# Design review: a nanobody against ribosomal protein bS20

The target is bacterial small ribosomal subunit protein bS20.

Target sequence: MAHHKSAIKRIRTEQKARSRNRYYKRRVKEAIKSVLSSQNKEEALENFKRTVSLLDKLVNKRIFHRNKAANRKAKLARYINSLEQ

Starting nanobody, numbered sequentially along the chain: QVQLVESGGGVVQPGRSLRLSCAASGFGSRPDIQGWYRQAPGKQRELVARIFVEDDITNYADSVKGRFTISRDNSKNTMYLQMNSLKPEDTAVYYCAAHQSSPRGNTRVHWGQGTQVTVSS

Backbone model:
């Protein structure tokens, strides 16, 4: 009887984690998309700052790997620096 | 030397399709972000589509959403723009662009020479 309750609890915990991961993956994708959609460097920089804040939050929560976040931030920063004016 | 060469432009009737290609050479590493832009006579160059290459995340101008698709073939280092349901308003010179840091940390935008797309009855 104890094994049955433990199995049910594990299933519910896994479903909750999967839902949380999908939510944050979507948020990261939309944040990166906002940088790509920007009309000028100033707008791109604003959207980039929000993207960095999100990535840092997710690294602190252990939802996103530190090295992946650093890689994404570096590539987006280089993109923004390549924009004219 | 870094080079981007567009191809696939032409003259087509409204409602038809074209596929543009952008062949890249001379890059030391894959570009971080690539895009398609267009410029009609007497107008400023405007964004059509961008792609964040590593994650395959795309963005489109509102005027082309649902009709145009940006994609890449990494094995050929080539970017594409599939243009469906073409309208006279899509008439322009189409340019590809790539955003990349140089080996010395400088960030550059590289442009192709352009390919003409003309949509007319």
């Amino acid at each position: 009887m104890a094994h049955h309750k433990s199995a049910i609890k594990r299933i519910r915990t896994e479903q909750k984690a999967r839902s949380r991961n999908r939510y944050y993956k979507r948020r990261v994708k939309e944040a990166i998309k906002s940088v790509l959609s920007s009309q000028n460097k100033e707008e791109a920089l604003e959207n980039f700052k929000r993207t960095v804040s999100l990535l840092d939050k997710l690294v602190n929560k252990r939802i996103f790997h530190r090295n992946k976040a650093a890689n994404r931030k570096a590539k987006l920063a280089r993109y923004i620096n390549s924009l004219e004016q | 030397q870094v080079q981007l060469v567009e191809s696939g432009g032409g003259v087509v009737q409204p409602g038809r399709s074209l596929r543009l290609s952008c062949a890249a050479s001379g890059f030391g590493s894959r570009p971080d972000i690539q895009g398609w832009y267009r410029q009609a006579p007497g107008k400023q160059r405007e964004l059509v589509a961008r792609i964040f290459v590593e994650d395959d995340i795309t963005n489109y101008a509102d005027s082309v959403k649902g009709r145009f698709t940006i994609s890449r073939d990494n094995s050929k280092n080539t970017m594409y723009l599939q243009m469906n349901s073409l309208k006279p308003e899509d008439t322009a010179v189409y340019y590809c662009a790539a955003h990349q840091s140089s080996p010395r940390g400088n960030t550059r935008v590289h442009w192709g020479q352009g390919t003409q797309v003309t949509v007319s009855s």

All structures and outcomes here are computed, not measured, and real binding may differ.

## Step 1: G28T

Modelling of G28T against the target places it above the running best, here the starting design. This CDR1 position makes no lasting contact with the target as either glycine or threonine, so contacts do not explain the gain. Threonine may steady the loop by limiting its backbone freedom. G28T is carried forward.

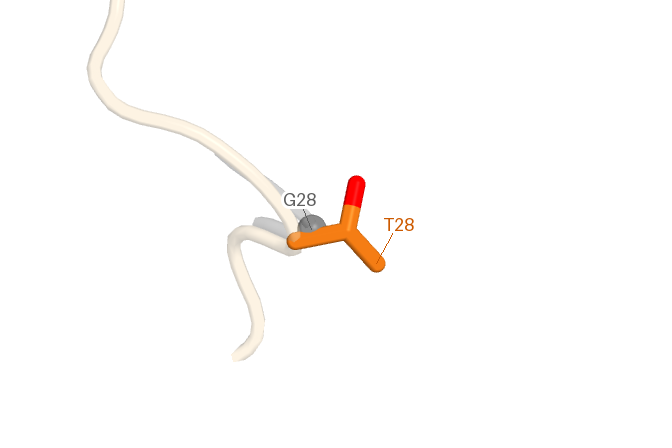
G28T, with no target residue near enough to draw; close-ups show old side chains in gray, new ones in orange and target residues in blue. Dashes in these pictures mark polar contacts in a single prediction; only those that persist from model to model count as bonds in the text.

## Step 2: S101E

Predicted affinity after S101E stands far below that of the running best. In CDR3, serine lies against target R78 and hydrogen-bonds to it, while glutamate trades that bond for a salt bridge. The charges match, but the longer side chain may cost more to desolvate and hold in place than the pairing returns. S101 stays.

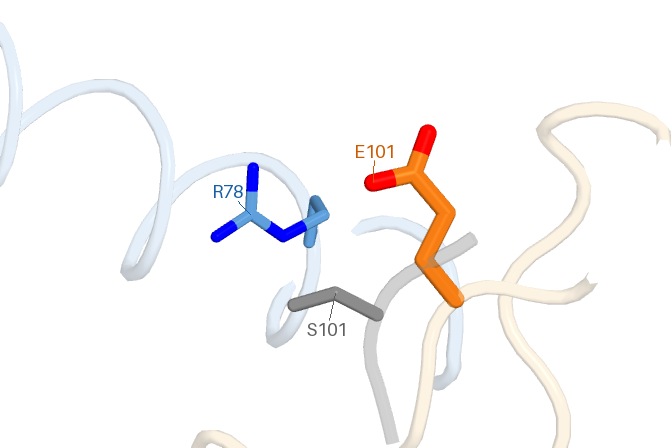
S101E beside target R78.

## Step 3: I57Y

The computed affinity of the I57Y variant, set against the running best, comes out far behind. The CDR2 isoleucine rests on a helical patch formed by target K29, I32 and K33. With tyrosine, the binder cannot be placed reliably, which suggests that the patch lacks room for the ring. I57 stays.

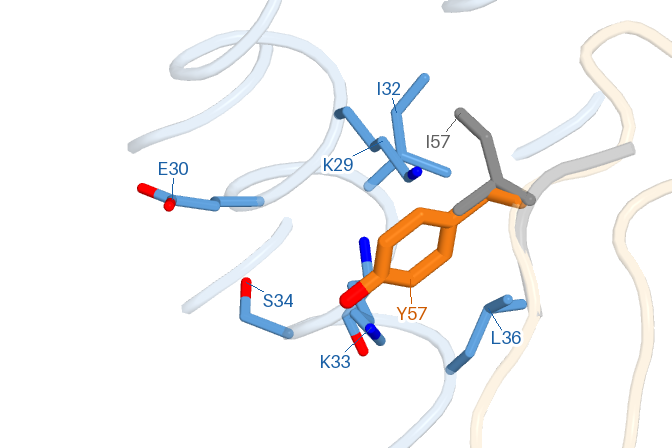
I57Y overlaid on the earlier design's pose, near target K29, I32, K33 and L36.

## Step 4: R30Y/I33Y

For mutant R30Y/I33Y, predicted target binding is greatly diminished. In CDR1, Y30 removes a positive charge from beside target K75 but finds no stable contact. I33 touches target L36 and Y79, whereas Y33 keeps Y79, leaves L36 and hydrogen-bonds to target S82.

Elsewhere, binder D32, R50 and F52 lose their packing against target K75, L36 and I32 respectively, although binder F52 reaches target Y79 and binder N59 bonds to target S37. The rearrangement may outweigh any relief of repulsion, but neither substitution is tested alone. Both are dropped.

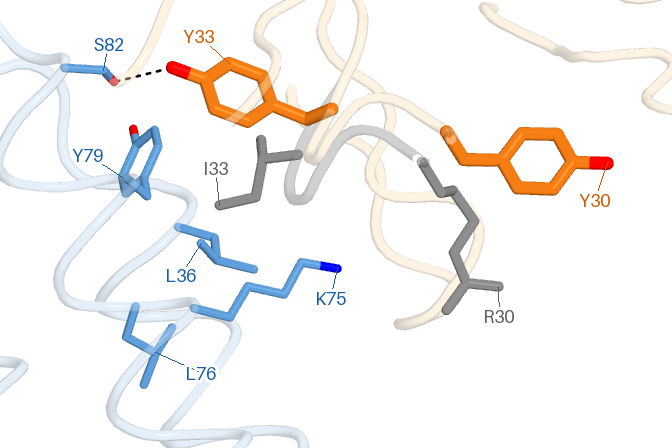
R30Y/I33Y with target L36, K75, L76, Y79 and S82.

## Step 5: H99M

Modelling places H99M far below the running best. The CDR3 histidine sits against target Y79 and hydrogen-bonds to target S82, while methionine keeps only the Y79 contact. Binder D32 also loses its salt bridge to target R78, and binder I33 and T107 lose packing, though binder D55 gains some against target R72. The polar ring may help align this whole area. H99 stays.

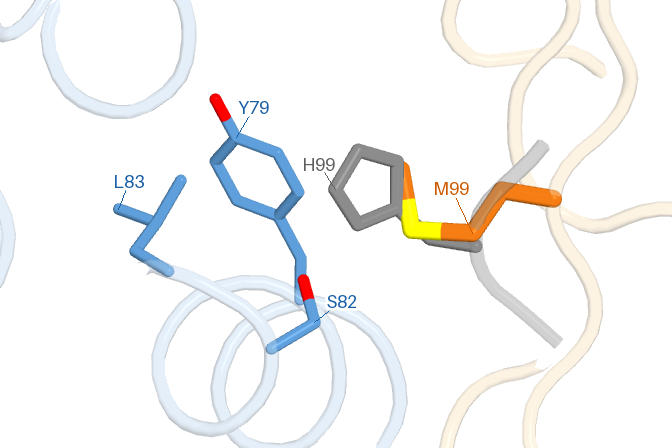
H99M with target Y79, S82 and L83.

## Step 6: H99L/G105W

Expected affinity after H99L/G105W stands far below that of the running best, and no reliable bound arrangement emerges. In CDR3, leucine cannot replace the histidine's hydrogen bond to target S82, and tryptophan adds bulk where glycine has no regular contact. The result fits step 5, but either substitution could be responsible. Neither is kept.

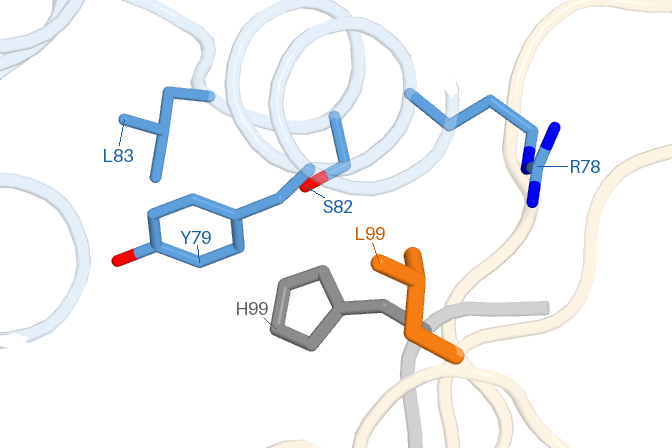
H99L with target R78, Y79, S82 and L83.

## Step 7: I51L

The predicted affinity of the I51L variant comes out far behind that of the running best. This CDR2 isoleucine only grazes target L36, and leucine has no persistent contact. Binder I33 also parts from target L36, and binder F52 from target R72. The branching of isoleucine may therefore support the residues that do bind. I51 stays.

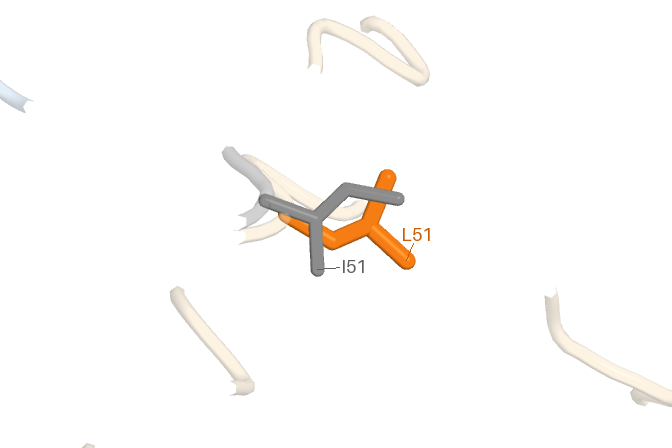
I51L, with no target residue near enough to draw.

## Step 8: D32N

For mutant D32N, modelled target binding is sharply diminished. The CDR1 aspartate lies against target K75 and forms a salt bridge with target R78. Asparagine is similar in size but neutral, and it leaves the binder's placement uncertain. The negative charge is probably what this basic patch needs. D32 stays.

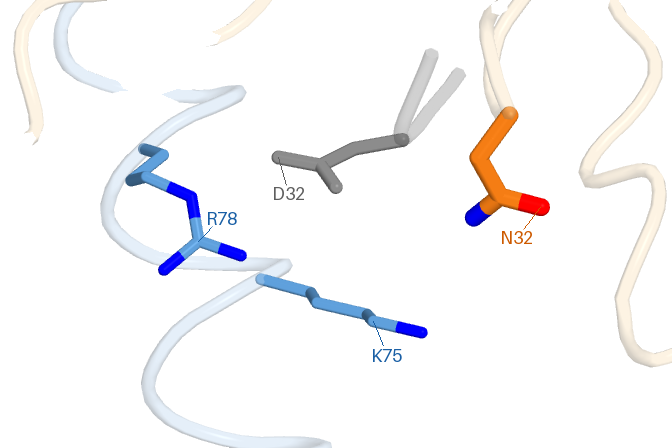
D32N beside target K75 and R78.

## Step 9: D32Q/H99V

Modelling of D32Q/H99V against the target places it far below the running best, with no dependable complex. Glutamine removes the CDR1 charge that pairs with target R78, and valine removes the CDR3 ring that meets target Y79 and S82. Earlier steps show both positions to be sensitive, but their shares here cannot be separated. Both substitutions are dropped.

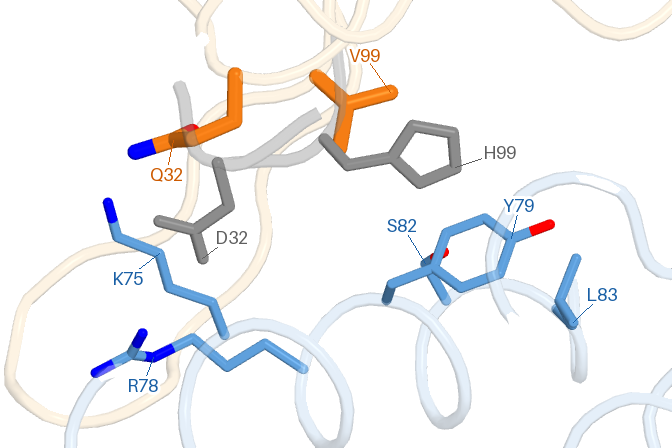
D32Q/H99V with target K75, R78, Y79, S82 and L83.

## Step 10: T58Y

Computed affinity after T58Y stands far below that of the running best. The CDR2 threonine only brushes target K33 and L36, yet the tyrosine variant has no convincing placement. Such light contacts hardly explain the loss, though a large ring might displace the flanking binder residues I57 and N59, which both meet the target. T58 stays.

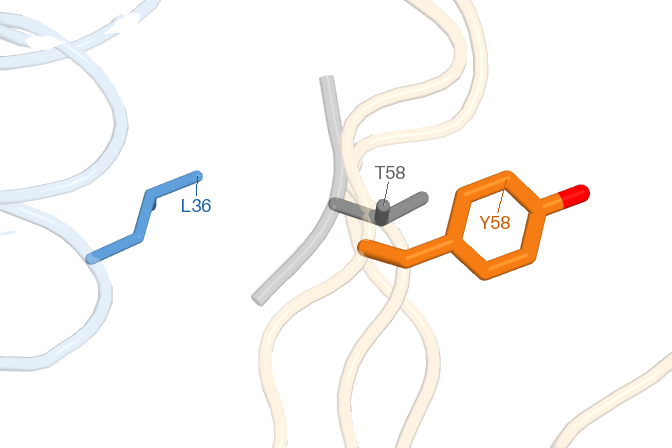
T58Y near target L36.

## Step 11: Q34M

The predicted affinity of the Q34M variant, set against the running best, comes out ahead. Neither side chain at this CDR1 position engages the target consistently, so the benefit appears indirect. This position commonly faces the core of a nanobody, where hydrophobic methionine may fit better than a polar amide and support binder D32 and I33. Q34M is carried forward with G28T.

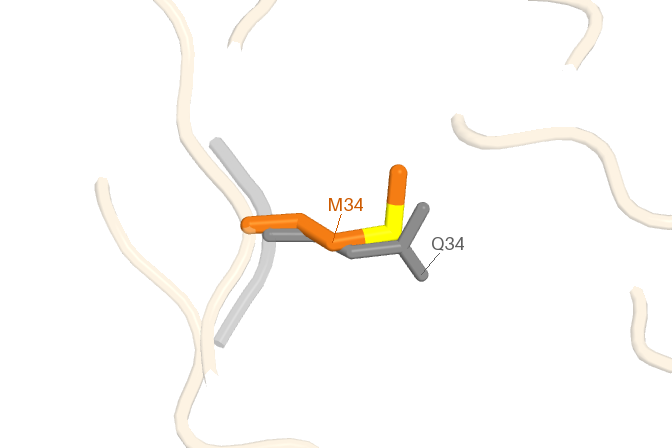
Q34M, with no target residue within drawing range.

## Step 12: I57Y

For mutant I57Y, now in a binder carrying M34, predicted target binding is again greatly diminished. Isoleucine still lies on target K29, I32 and K33, and tyrosine again leaves the complex unresolved. The repeat strengthens the case for a local problem of size or shape. I57 stays.

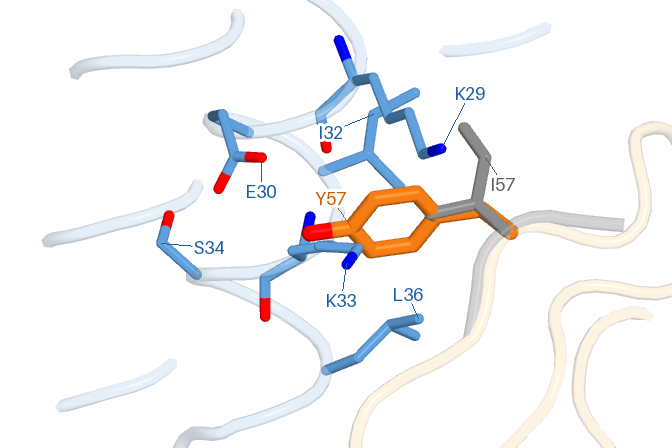
I57Y superimposed on the earlier design's pose, near target K29, I32, K33 and L36.

## Step 13: E54D/T58H

Modelling puts E54D/T58H far below the running best. In CDR2, E54 rests on target R72 and forms salt bridges with it and target K75, whereas D54 scarcely reaches K75. H58 retains a faint contact with target K33. Binder R50 and F52 both lose their packing against target L36, and R50 loses its hydrogen bond to the backbone of target S38. This step alone cannot assign the loss, and neither substitution is kept.

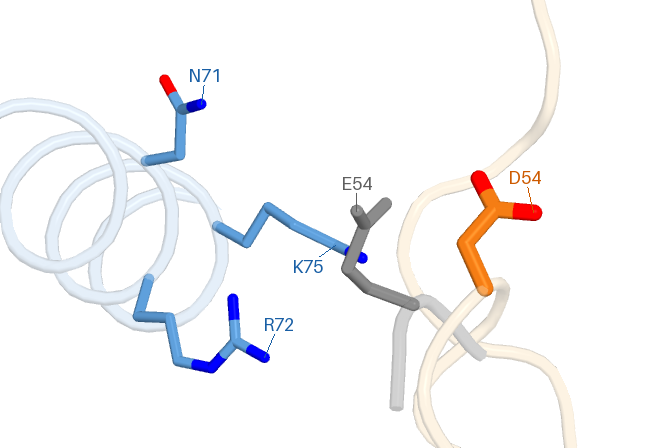
E54D with target N71, R72 and K75.

## Step 14: E54D

Predicted affinity after E54D alone stands far below that of the running best. Aspartate keeps the salt bridge to target K75 but lets go of target R72, against which binder D55 now settles. Binder R50 again loses its packing with target L36 and its bond to target S38.

Shortening this side chain is thus enough for a large loss, probably because it takes glutamate's reach to span both basic residues. The effect of T58H remains unknown. E54 stays.

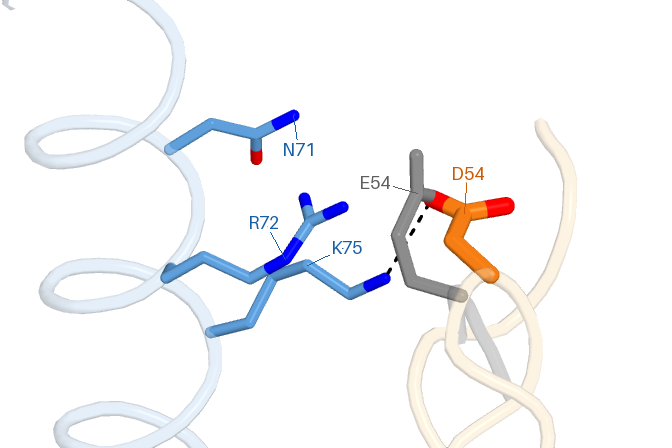
E54D beside target N71, R72 and K75.

## Step 15: N106G/T107Y

The expected affinity of the N106G/T107Y variant comes out behind that of the running best. CDR3 position 106 has no sustained contact before or after. T107 touches target R78 and S82, and tyrosine adds target Y79, so the contacts do not account for the decline. Glycine may loosen the loop, but that is not tested separately. The pair is dropped.

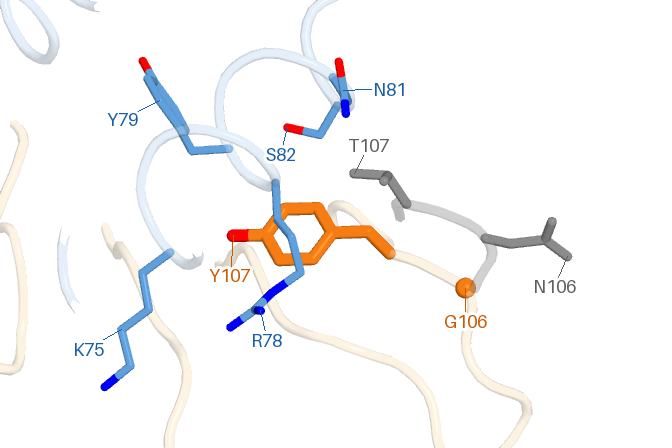
N106G/T107Y with target K75, R78, Y79, N81 and S82.

## Step 16: Q100A/T107Y

For mutant Q100A/T107Y, predicted target binding is enhanced. CDR3 position 100 has no lasting contact as glutamine or alanine, and Y107 lies against target R78 and S82 as threonine does. Binder V109 gains contact with target E84, while binder S101 stops packing against target R78.

The contrast with step 15 suggests that the substitution accompanying T107Y matters, perhaps through loop shape. Neither Q100A nor T107Y is isolated, so the credit belongs to the pair. Both are carried forward.

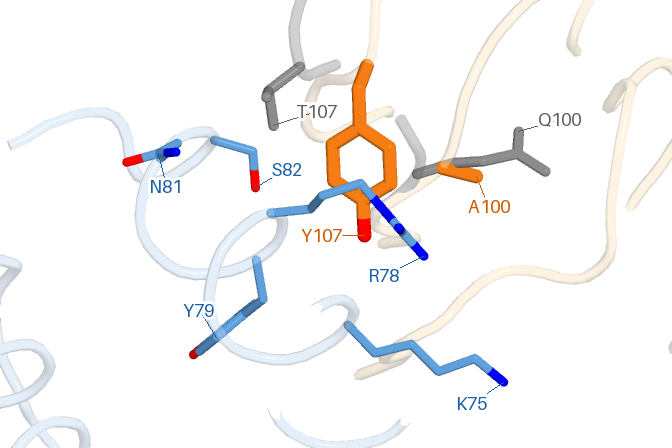
Q100A/T107Y with target K75, R78, Y79, N81 and S82.

## Step 17: F52L

Modelling of F52L against the target places it far below the running best. The CDR2 phenylalanine lies among target I32, L36, R72, K75 and L76, and leucine retains only K75. Binder V53 and D55 gain polar contacts with target K75, and D55 leans on target R72, but binder E54 loses its hold on R72. The broad ring appears to fill a hydrophobic site that leucine cannot. F52 stays.

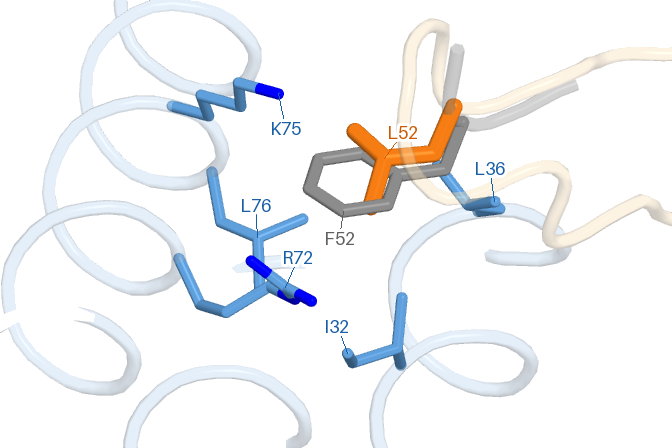
F52L among target I32, L36, R72, K75 and L76.

## Step 18: D32W

Computed affinity after D32W stands far below that of the running best. Tryptophan in CDR1 touches target K75 and Y79 but gives up the salt bridge to target R78, and binder I33 and R50 no longer pack against target L36. As with asparagine and glutamine here, the missing charge is a plausible cause, and bulk may add to it. D32 stays.

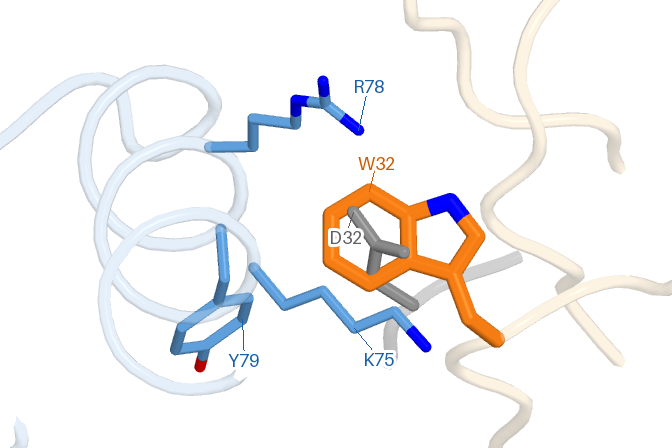
D32W with target K75, R78 and Y79.

## Step 19: G105L

The predicted affinity of the G105L variant, set against the running best, comes out about even. Neither residue holds a contact with the target, and this part of CDR3 seems to accommodate leucine without benefiting from it. G105 stays.

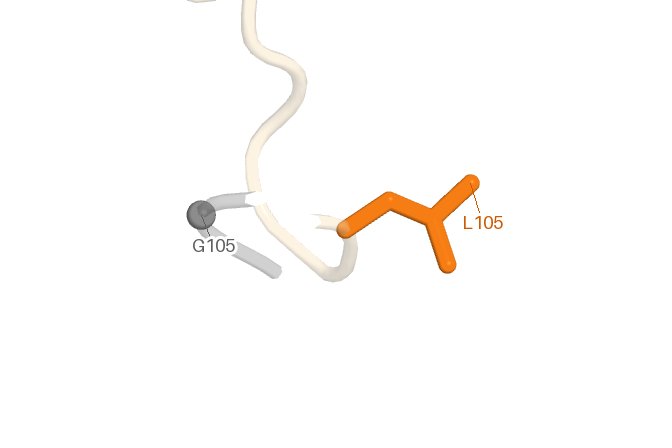
G105L, with the old binder overlaid on the new pose and no target residue near enough to draw.

## The resulting design

The overall best is G28T/Q34M/Q100A/T107Y. Its predicted binding is far better than that of the start, and its interface is modelled with confidence.

Final sequence: QVQLVESGGGVVQPGRSLRLSCAASGFTSRPDIMGWYRQAPGKQRELVARIFVEDDITNYADSVKGRFTISRDNSKNTMYLQMNSLKPEDTAVYYCAAHASSPRGNYRVHWGQGTQVTVSS

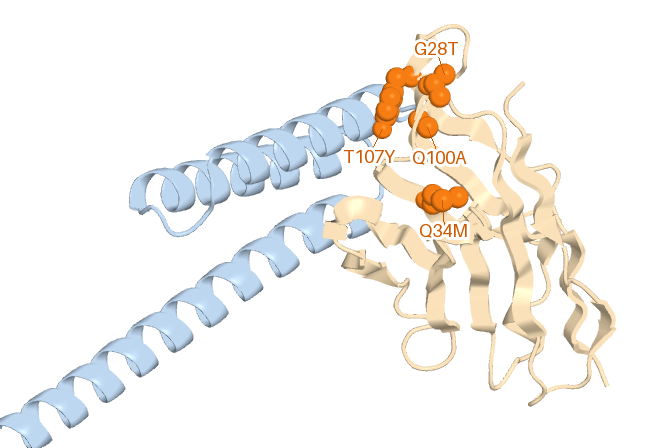
The whole final complex, with the target in pale blue, the binder in pale orange and side chains that differ from the start as orange spheres.

## What this target wants from a binder

The predictions favor closely fitted hydrophobic side chains on the target's helices. Binder F52 supplies an aromatic ring for target I32, L36 and L76. Compact aliphatic residues suit the adjoining patches, with binder I33 on target L36 and Y79, and binder I57 along target K29, I32 and K33.

The target's basic residues favor acids of suitable reach: binder D32 for target R78, and binder E54 for target R72 and K75. Binder H99 offers both a ring for target Y79 and a hydrogen bond for target S82. Other modelled contacts are untested by substitution. Binder R50 bonds to target Y79 and the backbone of target L36 and S38, binder D55 pairs with target R72, and binder framework residue R45 pairs with target E84.

The predicted gains leave the central contacts intact. They come from binder T28 and M34, which probably support CDR1, and from A100 together with Y107 in CDR3. The predictions argue against removing the binder's charge at 32, shortening the acid at 54, replacing the rings at 52 or 99 with aliphatic chains, and putting tyrosine at 57 or 58. They also disfavor I51L and S101E, so neither a conservative substitution nor an added salt bridge should be assumed safe.